User: The target is a polymerase beta nucleotidyltransferase domain-containing protein from Candidatus Gottesmanbacteria, possibly just one domain of it.

Target sequence: MNARTRKQQLQDELDRILPIIRDQYQPEKVFAYGSFANGVTHQWSDLDIAIVKKTNRKFLDRLQDVMMLAQSKIATEFVVYTPEEFEKMARDNYFVRDEIVEKGKLLYEKN

Starting nanobody, numbered sequentially along the chain: QVQLQESGGGLVQPGGSLRLSCAASGTILRYSILGWYRQAPGKERELVASIFDEGSPSYAESVEGRFTISRDNVKNTLYLQMNSLKPEDTAMYYCRDFDSKSWGQGTQVTVSS

Predicted structure:
Amino acid sequence: MNARTRKQQLQDELDRILPIIRDQYQPEKVFAYGSFANGVTHQWSDLDIAIVKKTNRKFLDRLQDVMMLAQSKIATEFVVYTPEEFEKMARDNYFVRDEIVEKGKLLYEKN
Amino acid sequence: QVQLQESGGGLVQPGGSLRLSCAASGTILRYSILGWYRQAPGKERELVASIFDEGSPSYAESVEGRFTISRDNVKNTLYLQMNSLKPEDTAMYYCRDFDSKSWGQGTQVTVSS
């Protein structure tokens, strides 16, 4: 069996979970961010996924919903914003604006 | 980067109350999602409460009705008011900034008679 690099492991996991999230969770947007998305993957890098989903579910429940769907096999961290939260944060939260919107990769957008 | 420091833990009898504080320093994040996790010995960290900016709190079922999360953006401080404490609330409590993925150092809460 191959000795996959960390980058290959994270890419394989992303390839597995993205269709599940897209098809079963049906979000508005999905971003990858962090060291993996920026091409600076190291031994301890996580797969960092930001999701924008129209929902009335509380923040804690959204995380639970996505974790149950993805059943991640490698270190994956999710955050799920509503469109309203994301709009405010993309404007006024430096981390979301800079690390997710500007530096991140938009993996999926509905429509 | 956001730096987080928890305080306010201690020893309390069942039915008692404690108020935890988490002071944030470094870059101030408006419209951020902050939360409190806890970790009991031999267990994984569990998210117990979260808040978007100064409103929209969310709670785990085990603490709903007893714990109240709040945030003061002027003081750049996150709070957890814990009432009606039970022995099963005994844990190290950590605050977290979900956006930057920063953690605090933790503060111990022990509920015992």

Advisor: Every structure and binding effect here is computed by a predictive model, not measured.

User: What happens with leucine in place of the binder's Ile33 and tyrosine in place of its Arg96?

Advisor: The design ranks worse, so the starting sequence remains the incumbent. Ile33 in CDR1 rests against the target's Phe59, Tyr81 and Met89, while Arg96 in CDR3 forms a salt bridge with the target's Glu77. Tyrosine cannot supply that charge, and leucine branches differently, but the variant has no reliable modelled placement, so the cause stays open.

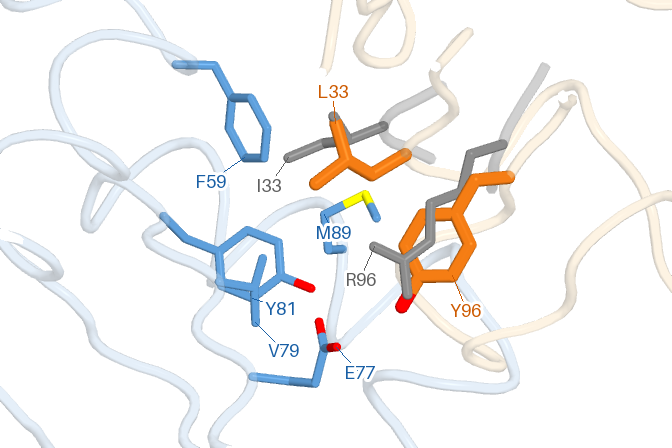
Leucine in place of Ile33 and tyrosine in place of Arg96 near the target's Phe59, Glu77, Tyr81 and Met89, with old side chains gray, new ones orange and target residues blue. Only one of the repeated predictions is pictured each time, with dashes for its possible hydrogen bonds; the discussion ignores those that don't recur across predictions.

User: And proline in place of Asp99, in CDR3?

Advisor: Predicted binding is improved, and this becomes the incumbent. Aspartate hydrogen-bonds to the target's Tyr81 and Asn93 and touches its Val96. Proline gives up those bonds but lies against both Phe95 and Val96. A nonpolar ring plausibly suits this greasy patch better than a charge does, and may stiffen the loop.

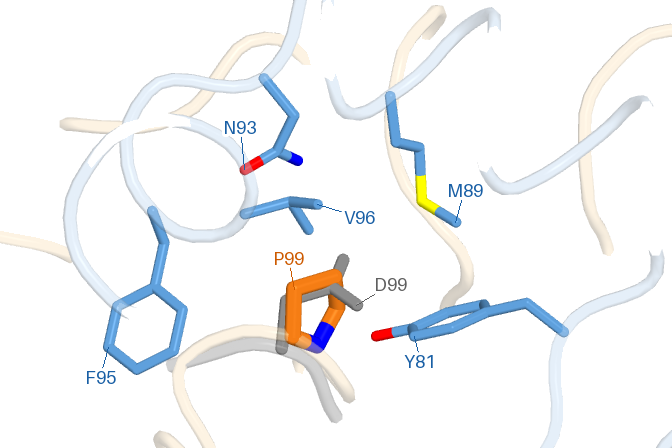
Proline in place of Asp99, with the target's Tyr81, Asn93, Phe95 and Val96.

User: What about tryptophan in place of Tyr31 with threonine in place of Ser58?

Advisor: The modelled interface deteriorates, and both changes are dropped. In CDR1, tryptophan keeps tyrosine's contact with the target's Asp92 and its backbone hydrogen bond to Asn93. In CDR2, threonine only grazes the target's Lys58, which serine sits against. That loosening may matter, though the larger ring could also be responsible.

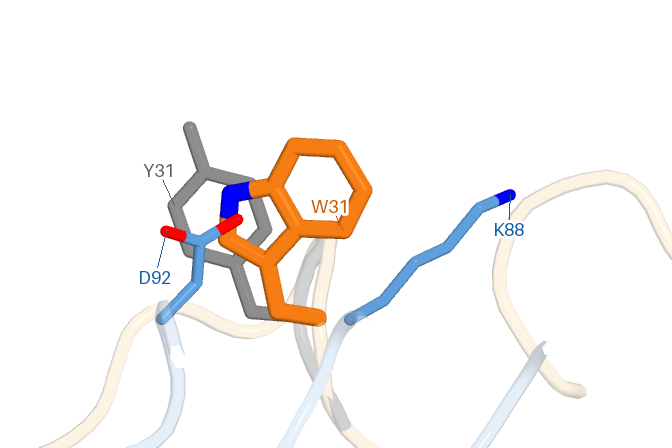
Tryptophan in place of Tyr31, beside the target's Lys88 and Asp92.

User: How does tryptophan in place of Phe98 fare?

Advisor: It ranks worse and is set aside. This CDR3 phenylalanine meets the target's Phe59, and tryptophan reaches Leu63 as well. The added contact does not explain the decline; perhaps the bulkier ring fits these helical residues awkwardly.

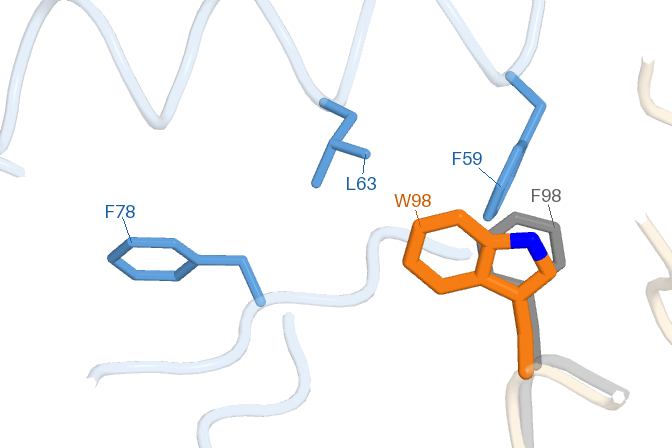
Tryptophan in place of Phe98, among the target's Phe59, Leu63 and Phe78.

User: Suppose CDR1 has leucine in place of Tyr31 and alanine in place of Ser32.

Advisor: Predicted binding is greatly reduced, so the incumbent stays. Tyr31 engages the target's Asp92 and Asn93, and Ser32 brushes its Met89 and Asn93. The variant cannot be positioned with confidence. Losing the flat ring or the serine hydroxyl might unsettle the loop, but this trial cannot separate the two.

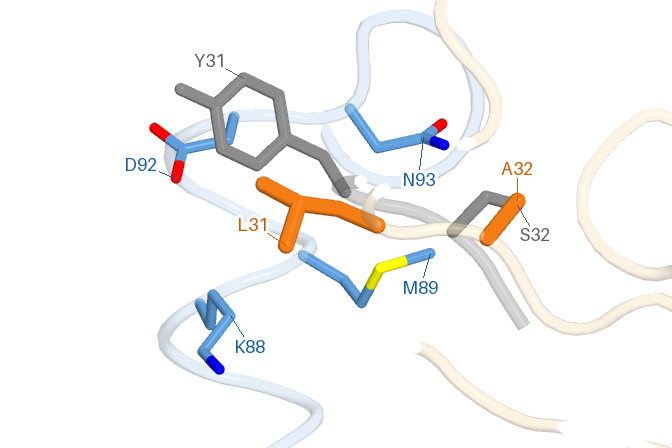
Leucine in place of Tyr31 and alanine in place of Ser32, near the target's Lys88, Met89, Asp92 and Asn93.

User: What does aspartate in place of Ser56 do?

Advisor: The modelled interface improves, giving a new incumbent. Neither residue at this CDR2 position makes a lasting target contact, so the effect looks indirect. The binder's Tyr31 gains the target's Lys88 and Met89, and its Ser58 hydrogen-bonds to the backbone of the target's Leu60. Meanwhile, the binder's Ile33 loses Met89 and its Asp53 loses a salt bridge to Lys88.

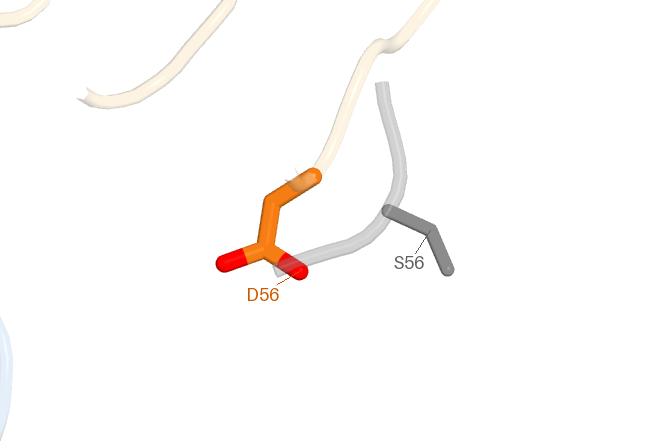
Aspartate in place of Ser56, with no target residue close enough to draw.

User: And valine in place of Phe52, also in CDR2?

Advisor: This ranks better and is carried forward. Phenylalanine spans the target's Glu85, Lys88 and Met89, whereas valine touches only Glu85. However, the binder's Asp53 and Glu54 both form salt bridges with Lys88, and its Ile33 recovers Met89, although its Tyr31 and Pro99 shed some contacts. The smaller side chain probably leaves its neighbours room to settle.

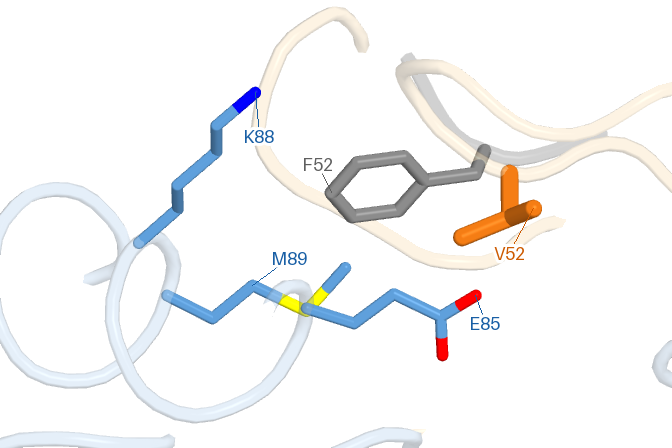
Valine in place of Phe52, facing the target's Glu85, Lys88 and Met89.

User: What comes of asparagine in place of Thr27 plus glycine in place of Ser32?

Advisor: Predicted binding is reduced, and neither change is kept. In the incumbent, Ser32 hydrogen-bonds to the target's Asn93, which Thr27 skims. Asparagine makes no consistent contact, and glycine only brushes the target's Met89 and Asn93. The missing bond or a floppier CDR1 could account for it.

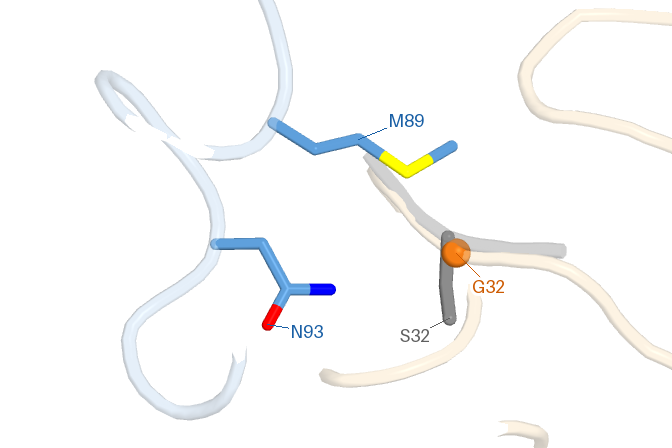
Glycine in place of Ser32, near the target's Met89 and Asn93.

User: How about tyrosine in place of Phe98?

Advisor: The design ranks far worse, leaving the incumbent as it is. Both rings lie against the target's Phe59 and Leu63, so the contacts offer no explanation. A hydroxyl may be costly to bury among nonpolar residues. Taken with the tryptophan result, this suggests a site that dislikes extra size or polarity.

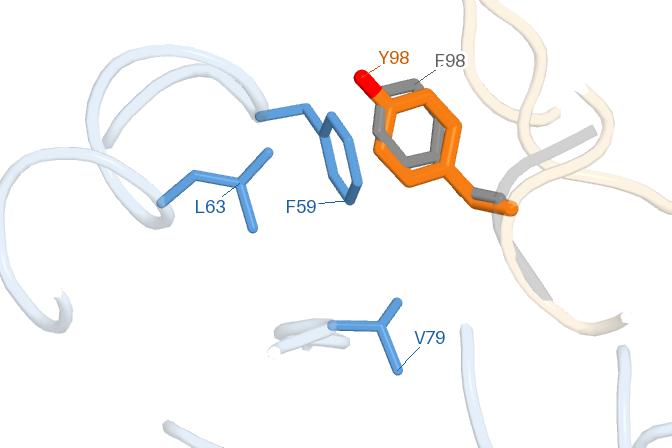
Tyrosine in place of Phe98, with the target's Phe59, Leu63 and Val79.

User: And phenylalanine in place of Tyr31?

Advisor: Predicted binding is essentially unchanged, and tyrosine stays. Phenylalanine preserves the contact with the target's Asp92 and the backbone bond to Asn93, and adds a contact with Lys88. The hydroxyl therefore seems dispensable.

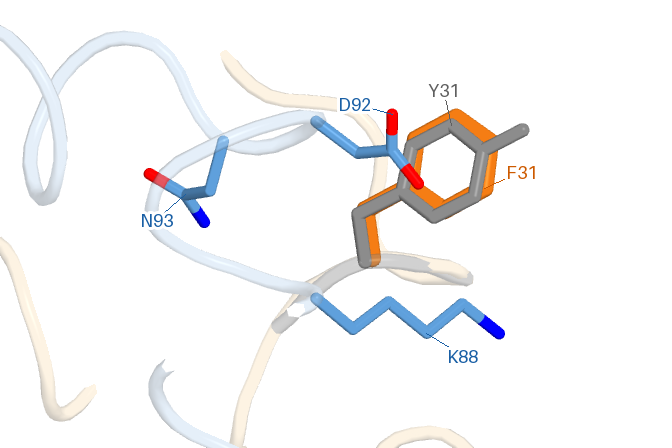
Phenylalanine in place of Tyr31, beside the target's Lys88, Asp92 and Asn93.

User: What follows from valine in place of Lys101, in CDR3?

Advisor: The modelled interface deteriorates, so the change is discarded. Lysine lies along the target's Asp48 and Glu77, forming a salt bridge with Asp48, while valine holds on to neither. The binder's Phe98 also loses the target's Leu63, and its Ser100 loses Phe95. Either the lost charge or a loop disturbed by the branched side chain could contribute.

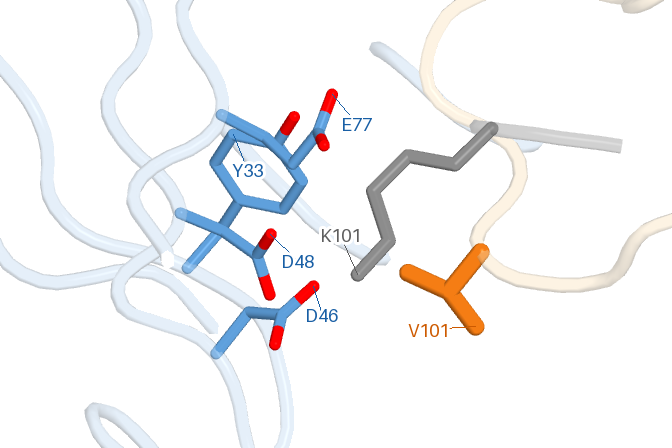
Valine in place of Lys101, near the target's Asp46, Asp48 and Glu77.

User: What about isoleucine in place of Val52 with phenylalanine in place of Asp56?

Advisor: Predicted binding is sharply reduced, and the incumbent holds. Isoleucine keeps valine's contact with the target's Glu85 and adds Phe59. Aspartate grazes the target's Lys58, but phenylalanine finds no stable partner. The binder's Glu54 loses its salt bridge to Lys88, and its Pro57 loses a backbone bond to Lys58. Added bulk at either position may displace CDR2.

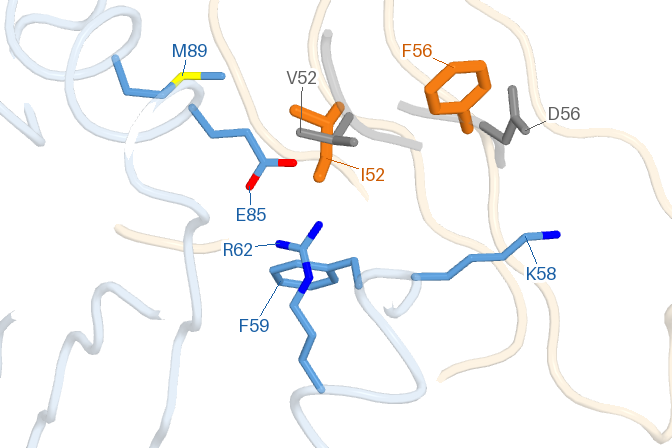
Isoleucine in place of Val52 and phenylalanine in place of Asp56, with the target's Lys58, Phe59, Arg62 and Glu85.

User: And isoleucine in place of Pro57 together with glycine in place of Lys101?

Advisor: This ranks far better and becomes the incumbent. Isoleucine only skims the target's Lys58, without proline's backbone bond, and glycine gives up lysine's contacts with the target's Asp48 and Glu77. The gains lie elsewhere in CDR2: Val52 reaches the target's Phe59, while Asp56 settles against the target's Lys58 and hydrogen-bonds to the Phe59 backbone. The salt bridges to the target's Lys88 disappear.

Removing proline may let CDR2 reshape, though neither change is tested alone. Evidently a well-ranked design can do without the binder's Lys101.

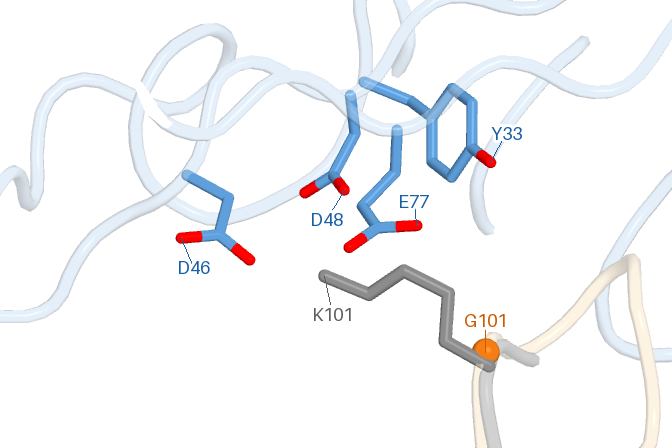
Glycine in place of Lys101, near the target's Asp46, Asp48 and Glu77.

User: How do asparagine in place of Gly55 and asparagine in place of Ser100 fare?

Advisor: The modelled interface deteriorates markedly, and both are dropped. Position 55 retains its backbone bond to the target's Lys58, but Asn100 has only a glancing contact with the target's Phe95, where serine nestles. The CDR2 turn may need glycine's flexibility, or the larger amide may suit Phe95 poorly.

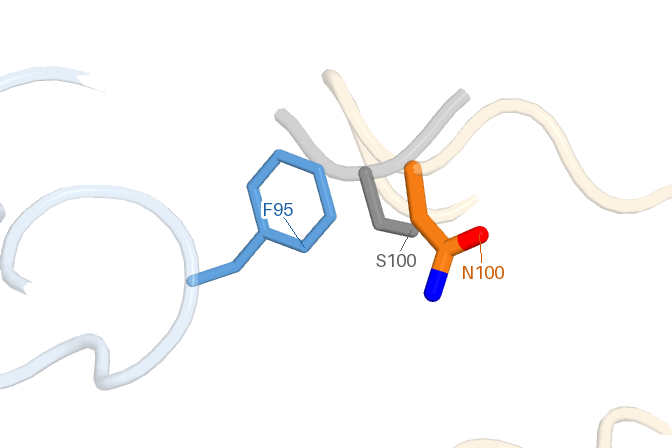
Asparagine in place of Ser100, beside the target's Phe95.

User: What happens with asparagine in place of Val52 and histidine in place of the binder's Tyr59?

Advisor: Predicted binding is much reduced, so the incumbent remains. Asparagine trades valine's packing against the target's Phe59 and Glu85 for a hydrogen bond to Glu85. Histidine, like tyrosine, hardly reaches the target's Leu60. The binder's Asp56 loses its hold on the target's Lys58, Phe59 and Arg62, including a salt bridge with the arginine. A polar residue at 52 plausibly upsets this arrangement, though histidine may share the blame.

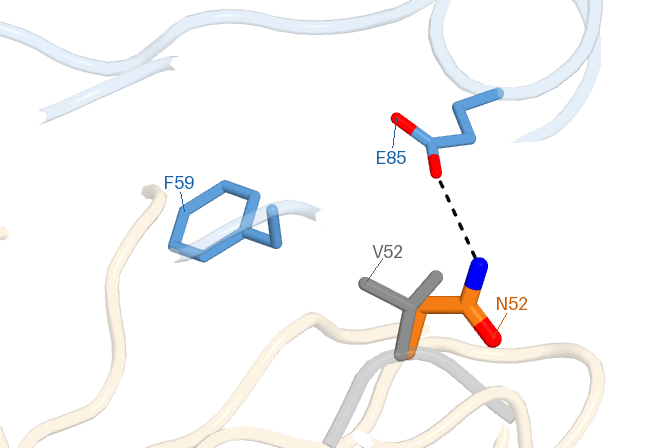
Asparagine in place of Val52, with the target's Phe59 and Glu85.

User: And lysine in place of the binder's Arg96?

Advisor: It ranks about the same, and arginine is retained. Both form the salt bridge with the target's Glu77, suggesting that either positive side chain serves.

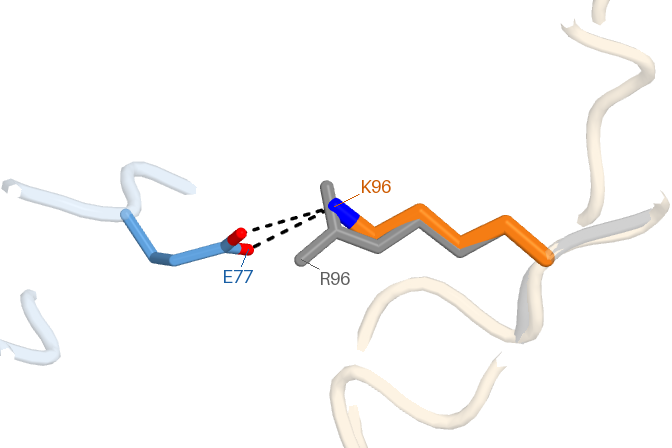
Lysine in place of Arg96, opposite the target's Glu77.

User: Which design is best overall, and what does this target want?

Advisor: The incumbent ranks far better than the start and has a confidently predicted interface. It carries valine in place of Phe52, aspartate in place of Ser56, isoleucine in place of Pro57, proline in place of Asp99 and glycine in place of Lys101.

Final sequence: QVQLQESGGGLVQPGGSLRLSCAASGTILRYSILGWYRQAPGKERELVASIVDEGDISYAESVEGRFTISRDNVKNTLYLQMNSLKPEDTAMYYCRDFPSGSWGQGTQVTVSS

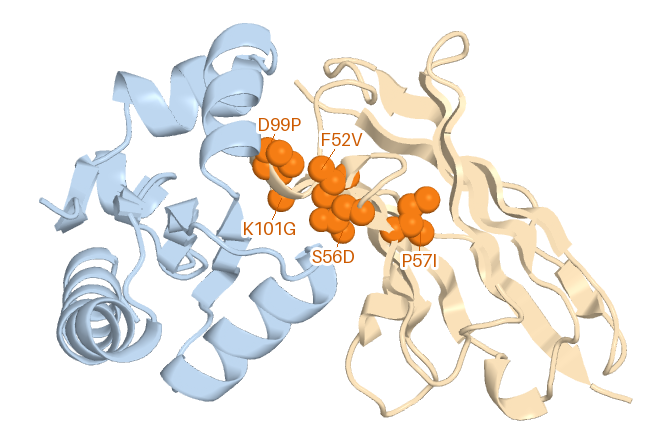
The whole final complex, with the target pale blue, the binder pale orange and side chains that differ from the start as orange spheres.

The predictions favor nonpolar cover around the target's Phe59, supplied by the binder's Ile33, a compact Val52 and Phe98. The binder's Pro99 and small Ser100 meet the target's Val96 and Phe95, while its framework Leu47 and CDR2 Ser58 rest against the target's Leu60.

Around that core, they favor a positive charge at binder position 96 for the target's Glu77, and tyrosine or phenylalanine at 31 for its Asp92 and Asn93. The binder's Gly55 and Asp56 engage the target's Lys58, and Asp56 also pairs with Arg62, despite lying near the like-charged Glu85.

They disfavor tryptophan or tyrosine at binder position 98, aspartate at 99, phenylalanine at 52 and valine at 101. Extra bulk at 52 and 56, a polar residue at 52, asparagine at 55 or 100, and replacing Ser32 also look risky, though that evidence comes from paired changes. Overall, the predictions reward a close fit over simply adding contacts or salt bridges.